Engineer: The target is a RidA family protein from Novosphingobium: MSKVQRFYSDSLPYPRGHYSHASIAGGLMFVSGQLPFDREGKPVGPGFVEQTEAVLANLMTVIESAGATREDIVKVTVFIAGIEHWPEFDKVYAATMGDVRPARSVVPVPELHYGFLVELEAVVAVPG

The starting nanobody, numbered sequentially: EVQLVESGGGLVQAGGSLRLSCVASGITSNLDAMAWYRQPPGNERDWVATILDDTVTYADSVKGRFTVSRDNAKNTLYLQMNSLEPEDTATYYCWDMKRNIWGQGTLVTVSS

Structure prediction before any mutation:
């Protein structure tokens, strides 16, 4: 058996590119960058808040598919297209996470694929 | 300045076909993140299809009947619509996702 397990959620569309929804190794799940697509594969937008809600919902879908919850999130890394979006991101993120406070990086970038305004990835603790 | 202009709409009988065009001007790169939407009379705009790079995704209501293609040399996105039904009556718009711009729309009317 490989040291690394490729993970796919049945609740999200199969990845469009050369990646899995997540990889699992050493009790940790490394969730691929989530872009603001809904469950049918429709792009969400153009608004930043609705895109942020979509990427967080996609993250939760992957986490739940693996039998974990937001309590198991170790770290979230977030890319935003423009630092001016930080306050809105923070508000939506806090509402989603509630009392959970994972490690976090929020990094402004010049642009994201397909003109999206937000993308995020996570590391999640999962049963071996 | 980037602009999108849709054309090819018109009146067609049920079961017929139309090909819509979306011509982009002012663009210096490929049309690699584009979508088709439609707005039926008196309703909100509905998603039809999205093309990302070379992959196309369709709404369930149009799968198997509509096909998206692209000609980057002409800066043109196409929507081939076959087996049209009255429920396909709408104004059709293209959306450039990277630039967040919409065309003016082209009206398609499908008669019984």
């Amino acid at each position: 058996m490989s040291k690394v397990q490729r993970f796919y959620s049945d609740s999200l569309p199969y990845p469009r590119g050369h990646y899995s929804h997540a990889s699992i190794a050493g009790g940790l799940m490394f969730v691929s960058g989530q872009l603001p697509f809904d469950r049918e594969g429709k792009p969400v937008g153009p608004g930043f808040v609705e895109q942020t809600e979509a990427v967080l919902a996609n993250l939760m879908t992957v986490i739940e598919s693996a039998g974990a919850t937001r309590e198991d999130i170790v770290k979230v890394t977030v890319f935003i297209a423009g630092i001016e979006h930080w306050p809105e991101f923070d508000k939506v993120y806090a509402a989603t996470m509630g009392d959970v406070r994972p490690a976090r990086s929020v990094v402004p970038v010049p642009e994201l694929h397909y003109g999206f305004l937000v993308e995020l990835e996570a590391v999640v603790a999962v049963p071996g | 300045e980037v602009q999108l202009v849709e054309s090819g709409g018109g009146l067609v009988q049920a079961g017929g076909s139309l090909r819509l065009s979306c011509v982009a001007s002012g663009i210096t790169s490929n049309l690699d993140a584009m979508a088709w939407y439609r707005q039926p009379p008196g309703n909100e705009r509905d998603w039809v299809a999205t093309i990302l790079d070379d992959t196309v995704t369709y709404a369930d209501s149009v799968k198997g009947r509509f096909t998206v293609s692209r000609d980057n040399a002409k800066n043109t996105l196409y929507l081939q619509m076959n087996s049209l039904e009255p429920e396909d009556t709408a104004t059709y718009y293209c959306w450039d996702m990277k630039r967040n711009i919409w065309g003016q729309g082209t009206l398609v009317t499908v008669s019984s």

Analyst: All structures and binding outcomes here are computed predictions, and none comes from an assay.

Engineer: What does L52F/D53E do? In the binder's CDR2, Leu52 lies against target Arg16, Phe37 and Tyr114, and Asp53 hydrogen-bonds to that tyrosine.

Analyst: It ranks far lower than the starting design, which remains our reference. The variant cannot be placed reliably, so crowding by the larger side chains is only a guess.

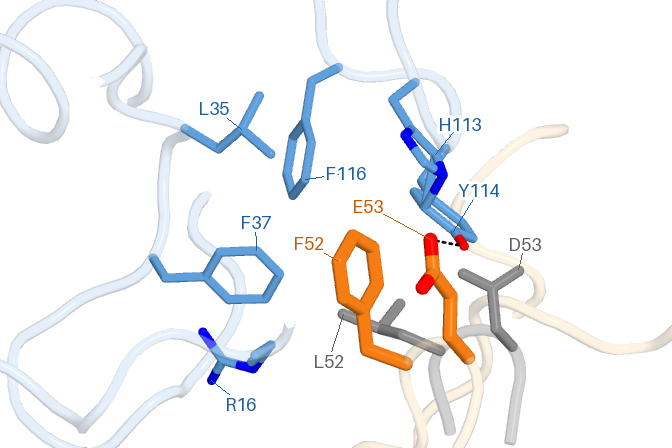
L52F/D53E, with old side chains gray, new ones orange, and target residues including Arg16, Phe37 and Tyr114 blue. Throughout, dashed lines are the polar contacts of just the one model drawn; the text counts only contacts that most of the models share.

Engineer: And D32A/L52I? Asp32 in CDR1 grazes target Tyr114, one of Leu52's partners.

Analyst: It underperforms in silico. Ala32 has no stable contact, Ile52 keeps leucine's partners, and framework Trp47 gains target Gly41. These contacts don't explain the drop.

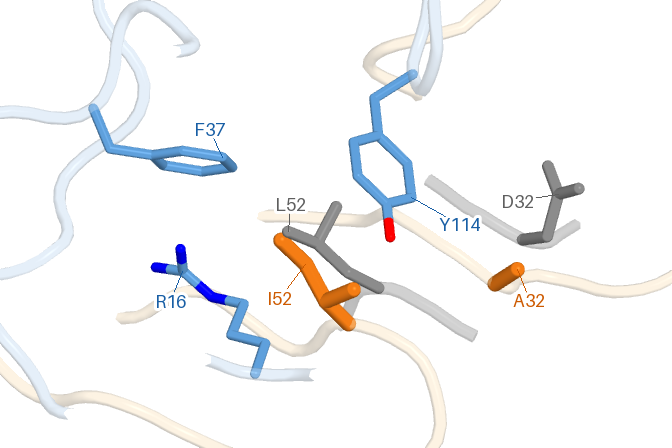
D32A/L52I beside target Arg16, Phe37 and Tyr114.

Engineer: A33D/D53N replaces two residues that touch target Tyr114. How does it fare?

Analyst: It is expected to be a much weaker binder, with no dependable pose. Burying a charge at binder position 33 may be costly.

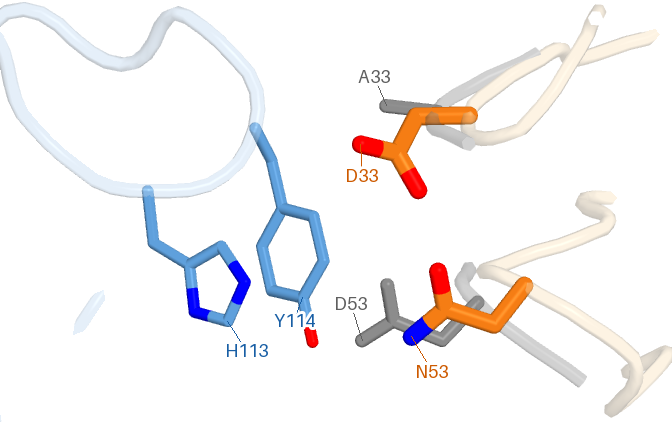
A33D/D53N near target His113 and Tyr114.

Engineer: What about D53V/N100W? Asp53 bonds to target Tyr114, and CDR3's Asn100 meets target Pro46.

Analyst: It ranks far lower, and its placement is uncertain. Valine cannot form a side-chain hydrogen bond, and tryptophan may be too bulky.

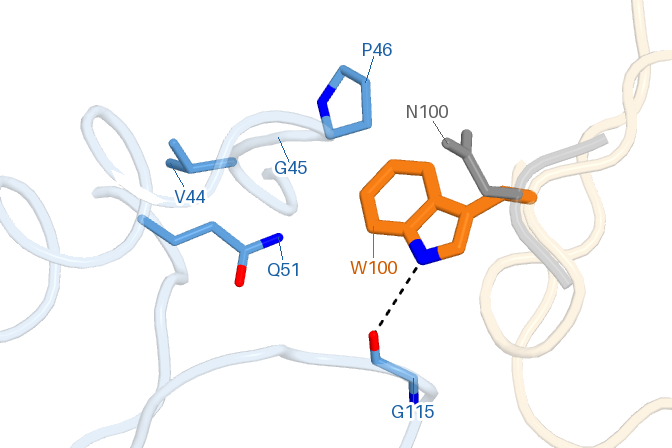
N100W near target Gly45, Pro46 and Gln51.

Engineer: And T50I/D53N, which changes that aspartate along with Thr50, which rests on target Pro43?

Analyst: It underperforms heavily in silico. Without a trustworthy pose, neither replacement can be singled out.

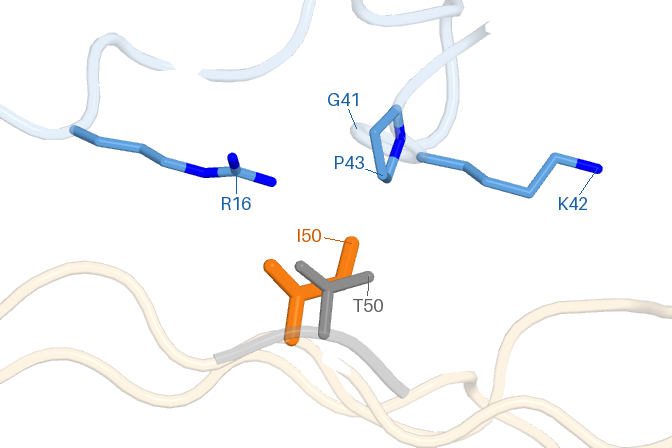
T50I beside target Gly41, Lys42 and Pro43.

Engineer: How about T28S/M97I? Thr28 has no consistent contact, while Met97 touches target Pro43 and Phe116.

Analyst: Weaker binding is expected. The pose is unresolved, though branched isoleucine might fit less readily than flexible methionine.

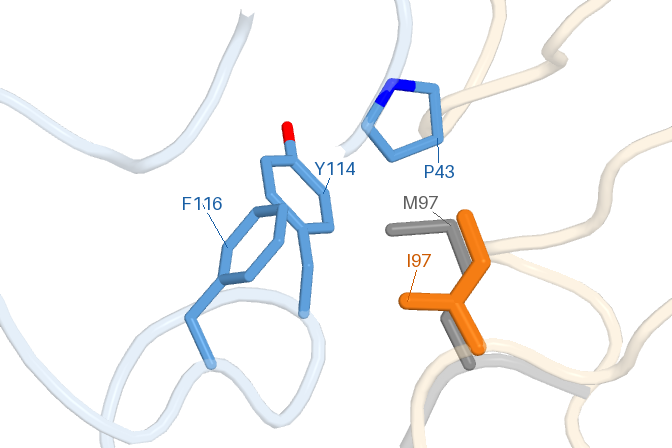
M97I with target Pro43, Tyr114 and Phe116.

Engineer: L52N/M97L alters the residues against target Phe37 and Phe116, respectively. What happens?

Analyst: The variant ranks far lower and has no reliable placement. Nonpolar packing may suffer at either site.

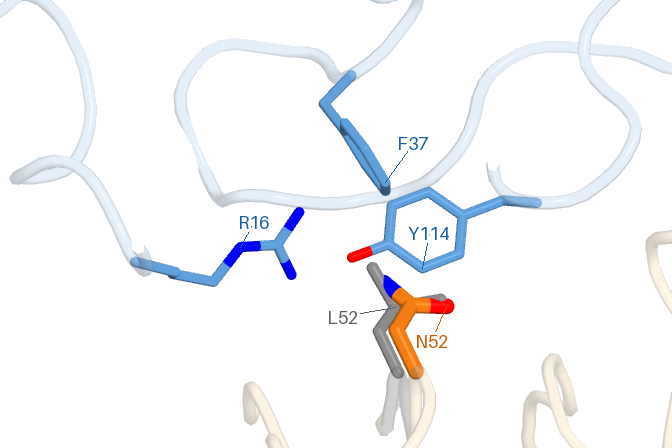
L52N with target Arg16, Phe37 and Tyr114.

Engineer: And T50W/L52I, where the old residues meet target Pro43 and the patch around Phe37?

Analyst: It is expected to be a far weaker binder. No convincing pose emerges; tryptophan plausibly needs more room than that target loop allows.

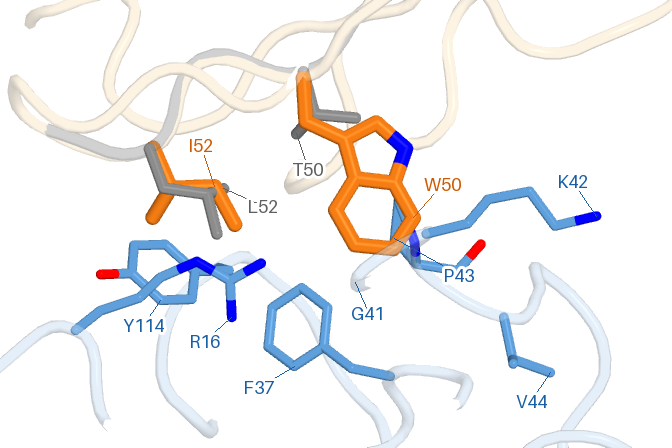
T50W/L52I laid onto the reference pose, with target Phe37, Pro43 and Tyr114.

Engineer: What of T55D/V56I? Neither CDR2 residue consistently touches the target.

Analyst: It ranks about level, and the reference stays. Asp55 just brushes target Arg16 and Ile56 has no stable partner, which probably explains the small effect.

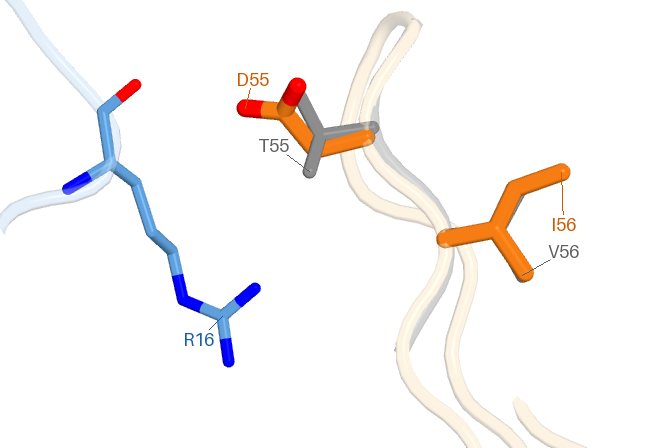
T55D/V56I with target Arg16.

Engineer: And K98Q/N100D in CDR3? Lys98 lies against target Tyr114, and Asn100 against target Pro46.

Analyst: It underperforms in silico. Gln98 keeps that contact and hydrogen-bonds to target Glu111 and the backbone of Tyr114 and Gly115, but Asp100 scarcely reaches the proline. Lost packing or a more negative charge may outweigh the new bonds.

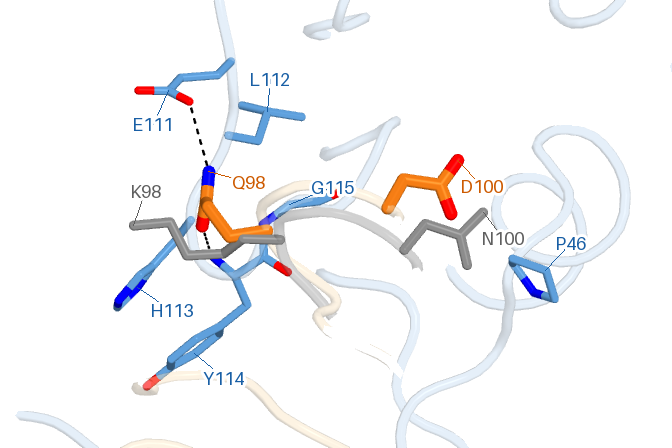
K98Q/N100D with target Pro46, Glu111, Tyr114 and Gly115.

Engineer: How does A33V/T55G compare? Ala33 touches target Tyr114, and Thr55 has no regular partner.

Analyst: It outperforms the start in silico and becomes the reference. Val33 reaches target Pro43 as well as Tyr114, and both it and binder Leu31 form backbone-to-backbone hydrogen bonds with that tyrosine. Binder Trp47 and Thr50 engage target Gly41, although Asp53's hydrogen bond and some CDR3 packing disappear. Valine may fill a gap and help align the backbones, but its effect isn't separated from glycine's.

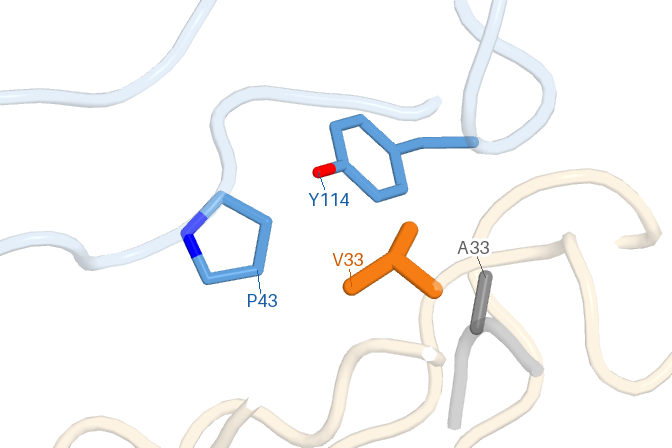
A33V beside target Pro43 and Tyr114.

Engineer: On that reference, what does L31Y/L52T do? Leu31 has its backbone bond, and Leu52 now touches target Phe37 and Tyr114.

Analyst: It is expected to be a stronger binder, and both replacements carry forward. Tyr31 keeps the bond and, like binder Asp53, contacts target His113. Thr52 retains only target Tyr114, which binder Asp32 and Asp54 now also touch, while Thr50 loses its bond to target Gly41. The smaller threonine may let CDR2 settle closer, or the new ring may add useful packing.

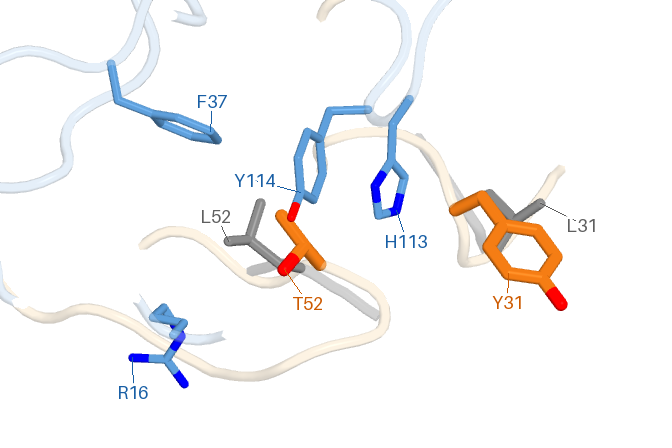
L31Y/L52T with target Phe37, His113 and Tyr114.

Engineer: And T50A/Y58A? Thr50 sits on target Pro43, while Tyr58 lacks a stable contact.

Analyst: This variant ranks higher and becomes the reference. Ala50 keeps the proline contact and Ala58 skims target Glu40. Binder Thr57 hydrogen-bonds to the backbone of target Gly41, and binder Asp60's backbone to Glu40, though Asp32 loses its packing against target Tyr114. Removing bulk probably lets this target loop approach.

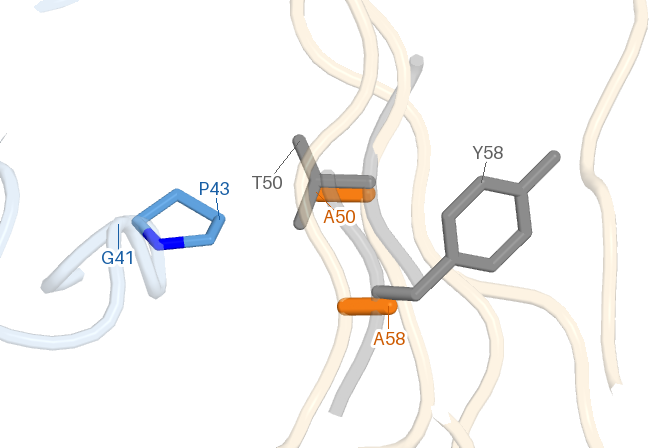
T50A/Y58A with target Gly41 and Pro43.

Engineer: What about Y31F/A50I? Tyr31 shares a backbone bond with target Tyr114, and Ala50 meets target Pro43.

Analyst: It underperforms sharply in silico. Both contacts persist and Phe31 touches target His113, but binder Thr57 loses target Gly41, binder Trp47 loses Pro43, and binder Asp32 nears the like-charged target Glu111. Isoleucine may wedge the loop away, though the missing hydroxyl could also matter.

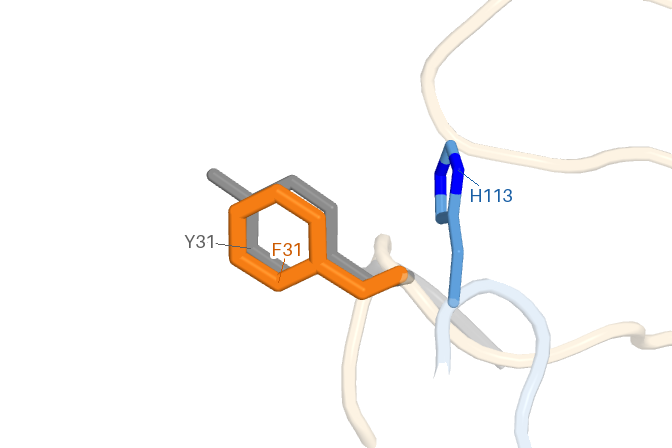
Y31F beside target His113.

Engineer: And V33F/M97I? Val33 contacts target Phe37 and Pro43 and bonds to Tyr114's backbone; Met97 touches target Gly45 and Phe116.

Analyst: Much weaker binding is expected. Phe33 touches the same partners, but it and binder Tyr31 lose their backbone bonds, and Ile97 keeps only target Phe116. The large ring may pry the backbones apart.

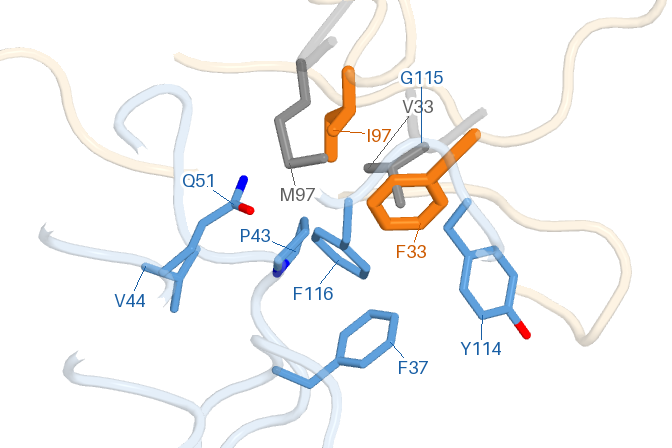
V33F/M97I with target Phe37, Pro43, Tyr114 and Phe116.

Engineer: How does T57V/W95F fare? Thr57 bonds to target Gly41, and Trp95 covers target Gly45 and Pro46.

Analyst: It ranks lower. Val57 still touches Gly41 but lacks the bonding hydroxyl, and Phe95 reaches only the proline. Either loss could be responsible.

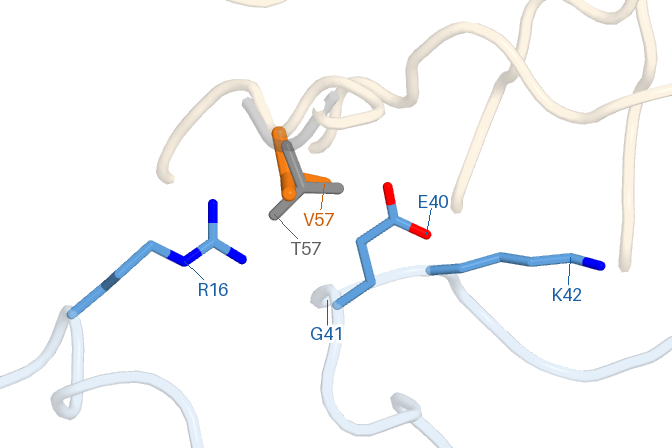
T57V near target Glu40, Gly41 and Lys42.

Engineer: Which design is best overall?

Analyst: The one carrying L31Y/A33V/T50A/L52T/T55G/Y58A, which ranks far higher than the start and has a confidently predicted interface: EVQLVESGGGLVQAGGSLRLSCVASGITSNYDVMAWYRQPPGNERDWVAAITDDGVTAADSVKGRFTVSRDNAKNTLYLQMNSLEPEDTATYYCWDMKRNIWGQGTLVTVSS

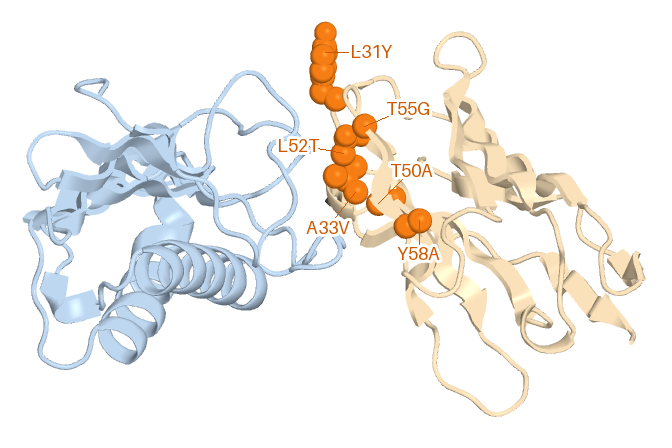
The final complex, with the target pale blue, the binder pale orange, and side chains that differ from the start as orange spheres.

Engineer: What does this target want from a binder?

Analyst: The predictions favor a close fit to two target loops, although paired replacements leave each position's preference an inference. At the loop around target Tyr114, they favor backbone hydrogen bonds from binder positions 31 and 33, with tyrosine at 31 and a modest nonpolar valine at 33. In the final model, binder Thr52, Asp53 and Asp54 hydrogen-bond to target Arg16, His113 and Tyr114, respectively, and binder Lys98 forms a salt bridge with target Glu111.

Along target Glu40 to Pro46, they favor a binder with small residues at 50 and 58, a hydroxyl at 57, broad rings at Trp47 and Trp95, and flexible Met97. They argue against bulk at 50, and against a charge or large ring at 33. Every variant replacing Asp53, Met97 or Asn100 also ranks lower, so those are best kept.